Target, an ACT domain-containing protein from Streptosporangiales: MLAGRLDVAARLERRARSVRGRPGVTVPPPRVMILADASRTATVIEVRAHDRPGLLWRVGQALGSCGLQVRAAQVDTLGAEAVDVFYVVDEEGLPLEDPAALAAVREEVLAALR

Starting binder, a nanobody: QVQLQESGGGLVQAGGSLRLSCAVSGSSISSYTMGWYRQAPGKQREFVASIDSDGYTLYRDSVKGRFTISRDNAKNTVYLQMNSLKPEDTAVYYCNARLRNPDRPGAYKNYWGQGTQVTVSS

Predicted structure:
Amino acid sequence: MLAGRLDVAARLERRARSVRGRPGVTVPPPRVMILADASRTATVIEVRAHDRPGLLWRVGQALGSCGLQVRAAQVDTLGAEAVDVFYVVDEEGLPLEDPAALAAVREEVLAALR
Amino acid sequence: QVQLQESGGGLVQAGGSLRLSCAVSGSSISSYTMGWYRQAPGKQREFVASIDSDGYTLYRDSVKGRFTISRDNAKNTVYLQMNSLKPEDTAVYYCNARLRNPDRPGAYKNYWGQGTQVTVSS
């Protein structure tokens, strides 16, 4: 059981309360998570960041610079925040399972989100 | 000059616990992804755990639930708490500091410590 899944519910609750009371908005920091075991055939990456034009392109270019191919993306919005889920594979069509390589991909995507 | 110094290794019986520390000098670790790797005799160095600058952690599957990586940026130190140790955890453990080059995507600087021996007896 991942403790981070329970913490996600608490984070969503905090965001909902913040949005209700605040006409001025502080941009939340971007988050990138590797969703382990979410797919047998792809590596699944969840991105949460301020919803703005070009976000999908920025993430796609970062993933490409790591040698990854995007097989699918699920695009959604929660308040002012984009919640996008990317299904990626390496050049051989396989999921990326090396944790050191996953850490590097996460760093590249975060850097693209500024 | 970034330097990493591991400590806390030793001999422990199976089921026991150890806490490794990695003290870093020459740079603040606040912007680094910190990690632990290990190498048993005759084997390649393998990833154990990492923690990035925002606290996101990744673990090798065989240590999940038993090992916990943490960082204390104020003390410029990274820890690996190792519980429920098994003989297959026997290895030299190395601390790693990794810094992304902001001007060159995909380019990284890596710094390594000298390692600390962990031996788990049955």

The site combines a target strand, Val32 to Ile34, with a helical surface where nonpolar Pro99, Ala100, Leu102, Ala103 and Ala104 lead into charged Arg106, Glu107 and Glu108. All structures and binding effects here are computed, not measured in a laboratory.

Each variant mutates the template, the best binder so far, and is compared with it. Numbering is sequential along each chain, not an antibody scheme.

## Variant 1

Q: True or false: isoleucine in place of Tyr56, tyrosine in place of Leu58 and threonine in place of Gly106 weaken predicted binding.

A: True, and no reliable pose emerges. Isoleucine cannot reproduce Tyr56's hydrogen bond to the target's Ile34 backbone, though any of the three mutations could be responsible.

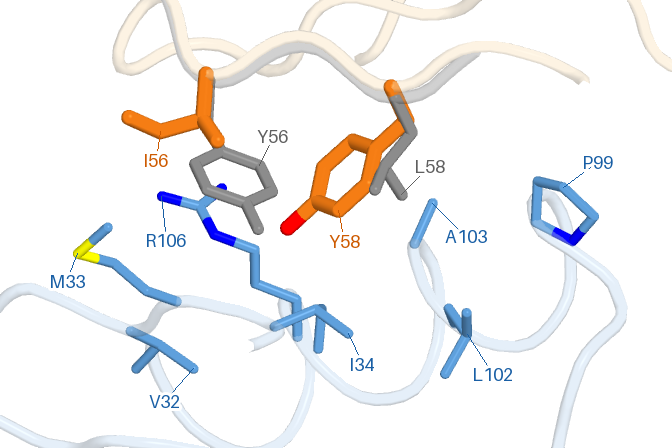
Ile56 and Tyr58 overlaid on the template pose near target Ile34 and Leu102, with old side chains gray, new ones orange and target residues blue. Dashes in these pictures mark polar contacts in a single prediction; the description keeps to bonds found in a majority of the models.

## Variant 2

Q: Classify tyrosine in place of both Asp54 and Arg100, with threonine in place of Arg98, as affinity-enhancing, affinity-reducing or neutral.

A: Predicted to be affinity-reducing. The pose is uncertain, but neutral tyrosines cannot replace the salt bridges from Asp54 to target Arg106 and from Arg100 to target Glu108.

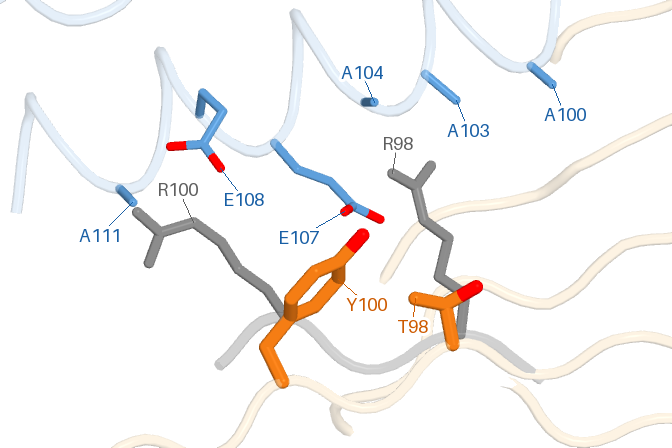
Tyr100 and Thr98 overlaid on the template pose near target Ala104 and Glu108.

## Variant 3

Q: Is binding gained or reduced with arginine in place of Ser31?

A: Gained, in the prediction. Neither side chain at this CDR1 position touches the target consistently, so contacts do not explain it. Arg31 joins the template.

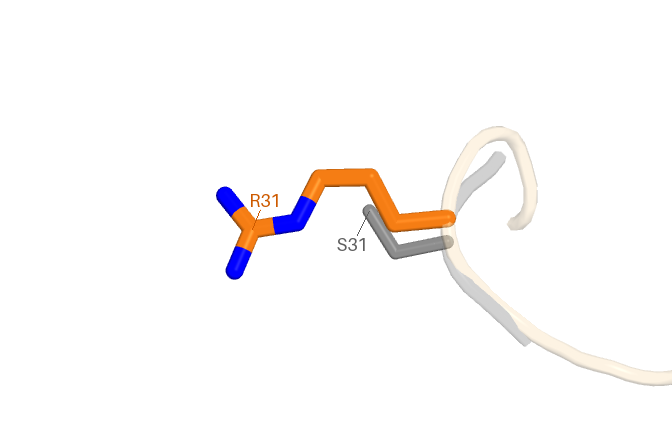
Arginine in place of Ser31, with no target residue close enough to draw.

## Variant 4

Q: With phenylalanine in place of both Asp52 and Tyr59, and aspartate in place of Tyr56, is binding more or less avid?

A: Much less avid, the model suggests, with no dependable pose. Losing Asp52's salt bridge to target Arg106 and Tyr56's packing on target Met33 and Ile34 may both contribute.

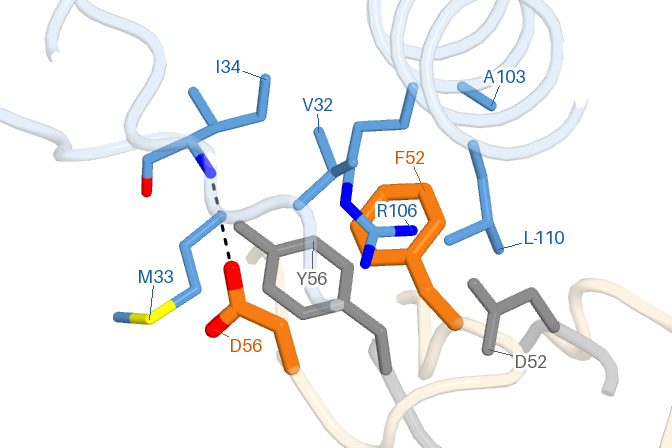
Asp56 and Phe52 near target Met33, Ile34 and Arg106.

## Variant 5

Q: Assess the likely effect on affinity of arginine in place of Tyr56, lysine in place of Arg100 and tyrosine in place of Gly106.

A: A large loss is predicted, and the pose is unresolved. Arg56 could repel target Arg106, while a bulky ring could disturb the loop where Gly106's backbone bonds to target Glu108.

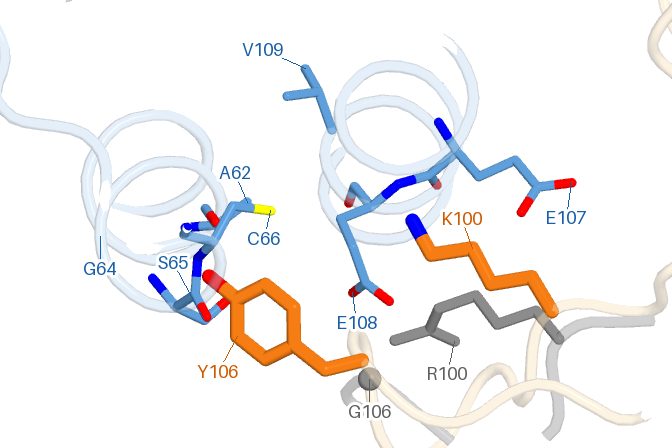
Tyr106 and Lys100 overlaid on the template pose near target Ser65 and Glu108.

## Variant 6

Q: True or false: phenylalanine in place of Tyr108 makes a weaker binder.

A: False; predicted binding barely shifts. Hydrogen bonds to target Glu108 and the Ala104 backbone give way to packing on target Ala104 and Glu107, so the hydroxyl seems dispensable. The template keeps tyrosine.

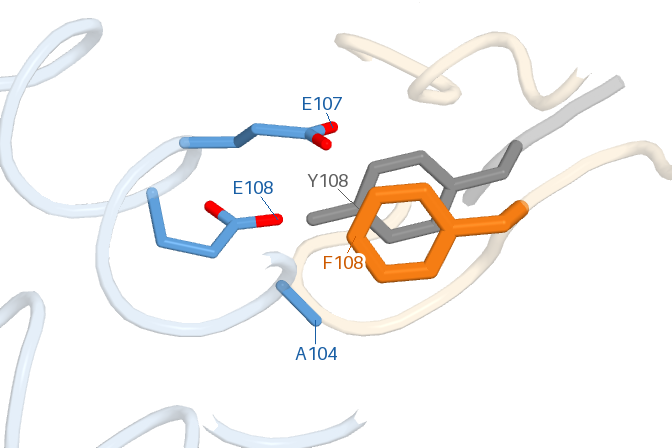
Phenylalanine in place of Tyr108 beside target Ala104, Glu107 and Glu108.

## Variant 7

Q: Classify the effect on affinity of glutamate in place of both Thr33 and Pro105.

A: Strongly affinity-reducing, as modelled, without a trustworthy pose. Thr33 hydrogen-bonds to target Glu107 and Pro105 grazes target Glu108, so the new acids plausibly meet like charges.

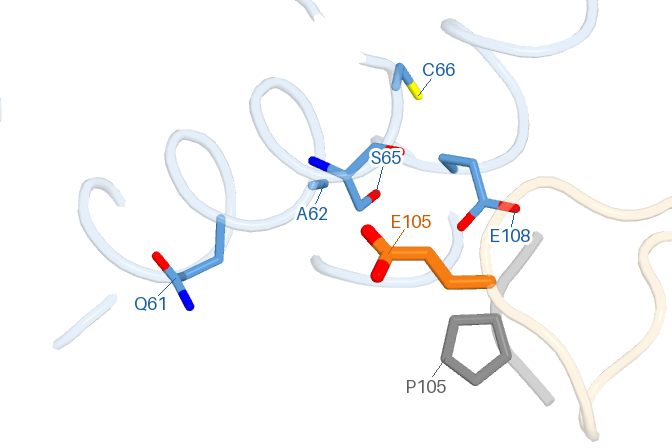
Glu105 overlaid on the template pose near target Ser65 and Glu108.

## Variant 8

Q: Is binding gained or reduced with proline in place of Leu58?

A: Reduced, by prediction. Leucine covers target Pro99, Leu102 and Ala103; proline reaches only Pro99. The binder's Tyr56 also leaves target Met33 and Ile34 for Ala103, suggesting that proline unsettles CDR2.

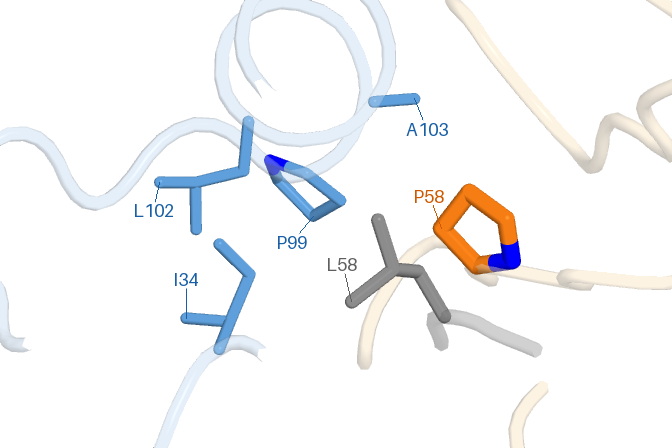
Proline in place of Leu58 facing target Pro99, Leu102 and Ala103.

## Variant 9

Q: With tyrosine in place of Ser50, is binding more or less avid?

A: Far less avid, according to the model, which cannot place the binder with confidence. Serine just brushes target Ala103, and there may be no room for a ring.

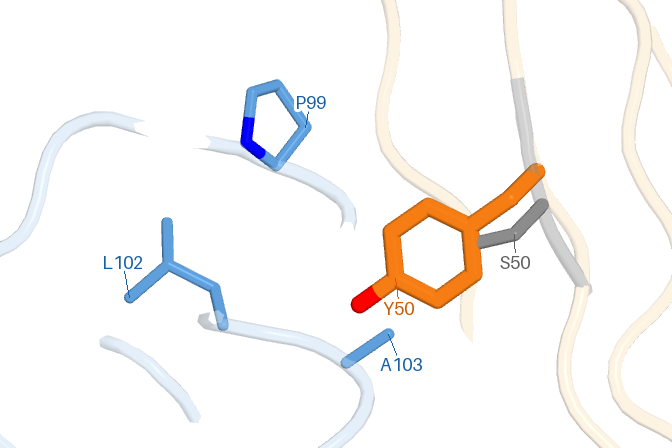
Tyrosine in place of Ser50 near target Leu102 and Ala103.

## Variant 10

Q: Assess the likely effect on affinity of lysine in place of both Asp52 and Tyr56, with proline in place of Asp54.

A: A steep loss is expected, with no settled pose. Both acids that pair with target Arg106 disappear, and the incoming lysines probably repel it.

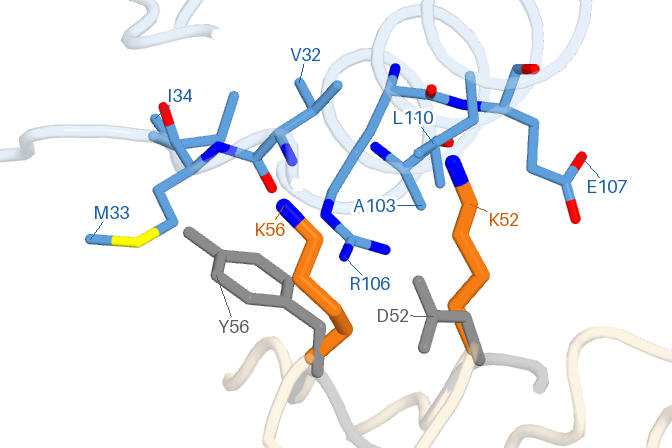
Lys56 and Lys52 overlaid on the template pose near target Ile34 and Arg106.

## Variant 11

Q: True or false: aspartate in place of Thr33 and glutamate in place of Arg100 weaken binding.

A: True; predicted binding falls sharply and the pose becomes doubtful. The partners of target Glu107 and Glu108 both turn acidic, which likely swaps attraction for repulsion.

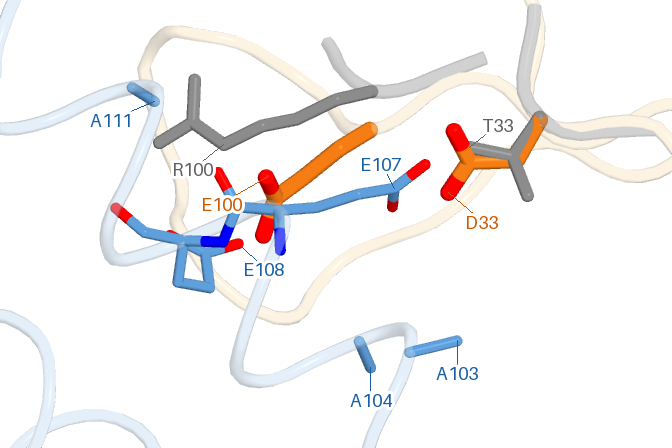
Glu100 and Asp33 overlaid on the template pose near target Glu107 and Glu108.

## Variant 12

Q: Classify the effect on affinity of valine in place of Ser50, glutamine in place of Leu58 and isoleucine in place of Tyr108.

A: Markedly affinity-reducing in the model, with no credible pose. Polar glutamine may suit the nonpolar patch at target Leu102 poorly, but the mutations cannot be separated.

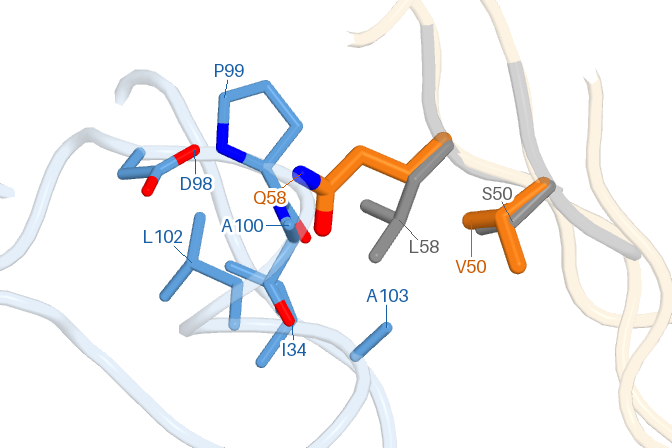
Gln58 and Val50 overlaid on the template pose near target Leu102 and Ala103.

## Variant 13

Q: Is binding gained or reduced with phenylalanine in place of both Leu58 and Tyr108, and aspartate in place of Asn110?

A: Gained, by a wide predicted margin. Phe58 keeps leucine's contacts and adds target Ile34 and Arg106. Phe108 packs on target Ala104, Glu107 and Glu108, while Asp110 makes no lasting contact. The gain comes even though target Glu107 loses a salt bridge to the binder's Arg98 and now lies close to the binder's Asp52. All three mutations enter the template.

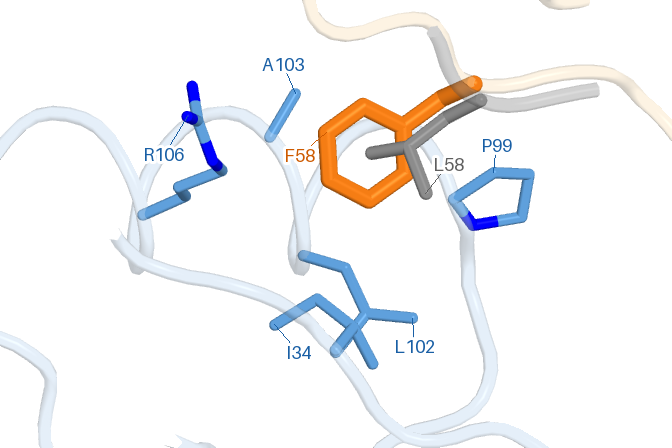
Phenylalanine in place of Leu58 among target Ile34, Pro99, Leu102 and Arg106.

## Variant 14

Q: With leucine in place of Phe58, is binding more or less avid?

A: Much less avid, the prediction says. This lone reversal loses target Ile34 and Arg106 at that position. The ring therefore appears central to the previous gain, probably by spanning strand and helix.

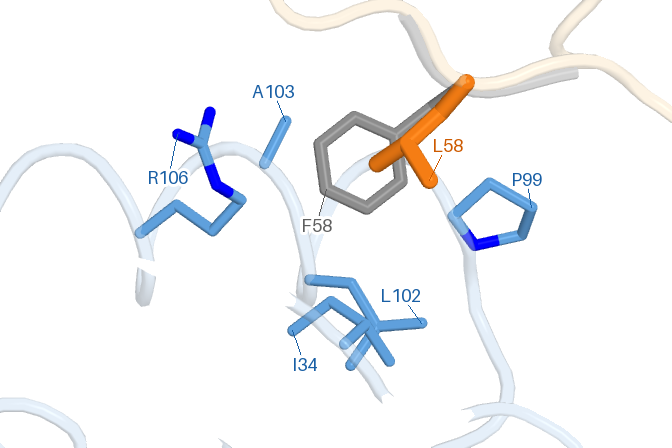
Leucine in place of Phe58 among target Ile34, Leu102 and Arg106.

## Variant 15

Q: Assess the likely effect on affinity of valine in place of Ile29 and isoleucine in place of Thr33.

A: A gain is predicted. Ile33 trades threonine's hydrogen bond for packing on target Ala103 and Glu107, and the binder's Ser53 now hydrogen-bonds to Glu107. The binder's Arg98 also bonds to the target's Ala100 backbone. Val29 has no stable contact, though neither mutation is tried alone. Both join the template.

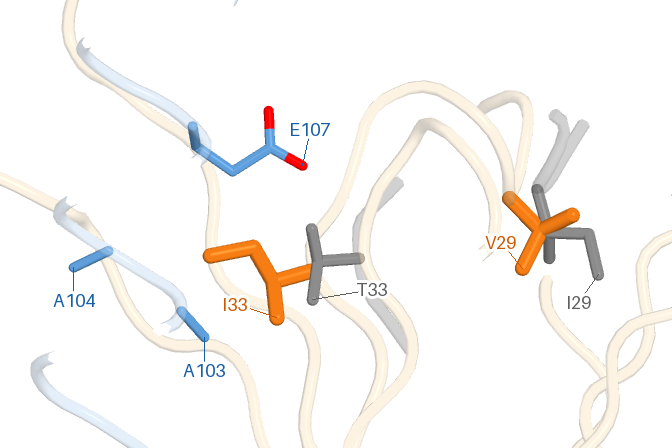
Ile33 and Val29, with target Ala103, Ala104 and Glu107.

## Variant 16

Q: True or false: serine in place of Phe58 makes a weaker binder.

A: True, as computed. Small, polar serine holds none of the ring's contacts, presumably leaving the nonpolar patch uncovered. The binder's framework Phe47 also loses target Ala100.

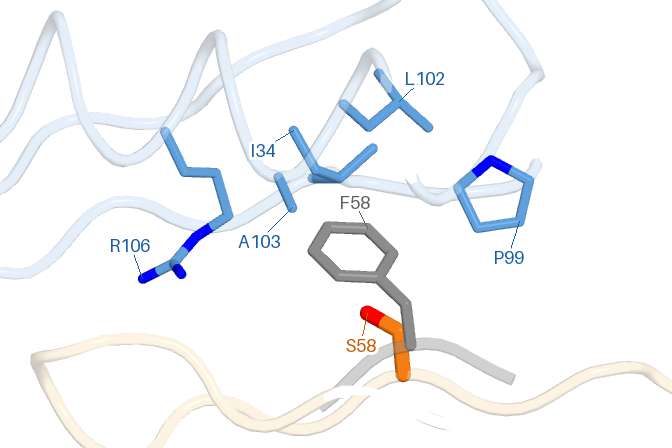
Serine in place of Phe58 opposite target Ile34, Pro99 and Leu102.

## Variant 17

Q: Classify the effect on affinity of threonine in place of Arg100, arginine in place of Pro105 and glutamine in place of Phe108.

A: Predicted to be strongly affinity-reducing. Thr100 loses the salt bridge to target Glu108 and packing on target Ala111, while Arg105 and Gln108 find no steady partner. Hydrogen bonds from the binder's Arg98 and Gly106 also vanish, suggesting that CDR3 loosens as a whole.

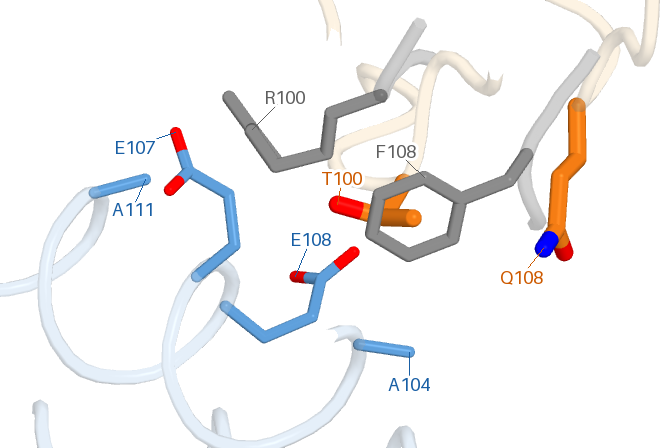
Thr100 and Gln108 near target Ala104, Glu108 and Ala111.

## Variant 18

Q: Is binding gained or reduced with arginine in place of Ala107?

A: Neither; predicted binding is about the same. Like alanine, arginine only skims target Glu108 and forms no salt bridge, so the template stays unchanged.

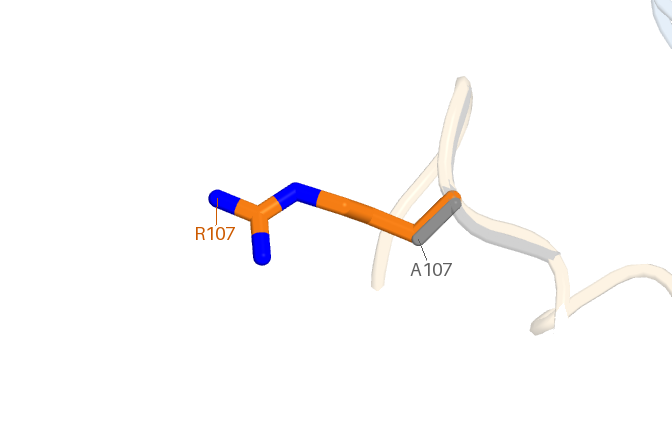
Arginine in place of Ala107, with no target residue close enough to draw.

## What the target wants

The best design is variant 15, carrying Val29, Arg31, Ile33, Phe58, Phe108 and Asp110. It has a confidently modelled interface and far better predicted binding than the start.

Final sequence: QVQLQESGGGLVQAGGSLRLSCAVSGSSVSRYIMGWYRQAPGKQREFVASIDSDGYTFYRDSVKGRFTISRDNAKNTVYLQMNSLKPEDTAVYYCNARLRNPDRPGAFKDYWGQGTQVTVSS

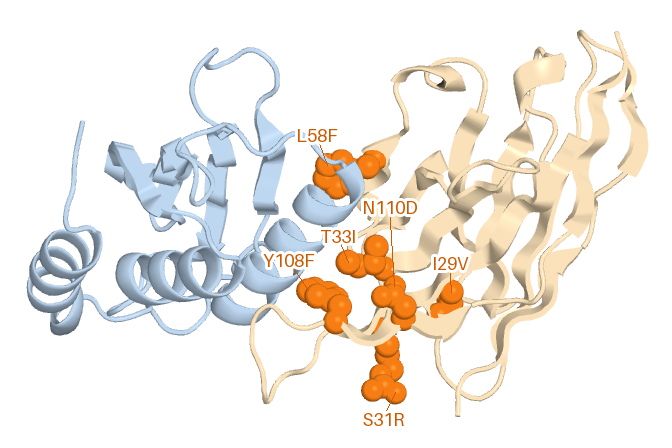
The final complex, with the target pale blue, the binder pale orange and mutated side chains as orange spheres.

The predictions most clearly favor phenylalanine at binder position 58, covering the patch between target Ile34, Pro99, Leu102, Ala103 and Arg106. Binder Phe47, Tyr56 and Ile33 extend this packing, and either tyrosine or phenylalanine suits position 108.

They also favor complementary polar groups: binder Asp52 and Asp54 facing target Arg106, Ser53 facing target Glu107, and Arg100 and the Gly106 backbone facing target Glu108. This evidence is less direct, since these residues change only in combinations or not at all.

The predictions argue against leucine, proline or serine at binder position 58 and a bulky ring at 50. More tentatively, they discourage acids at binder positions 33, 100 and 105, and positive charges at 52 and 56, where each would face a like charge on the target.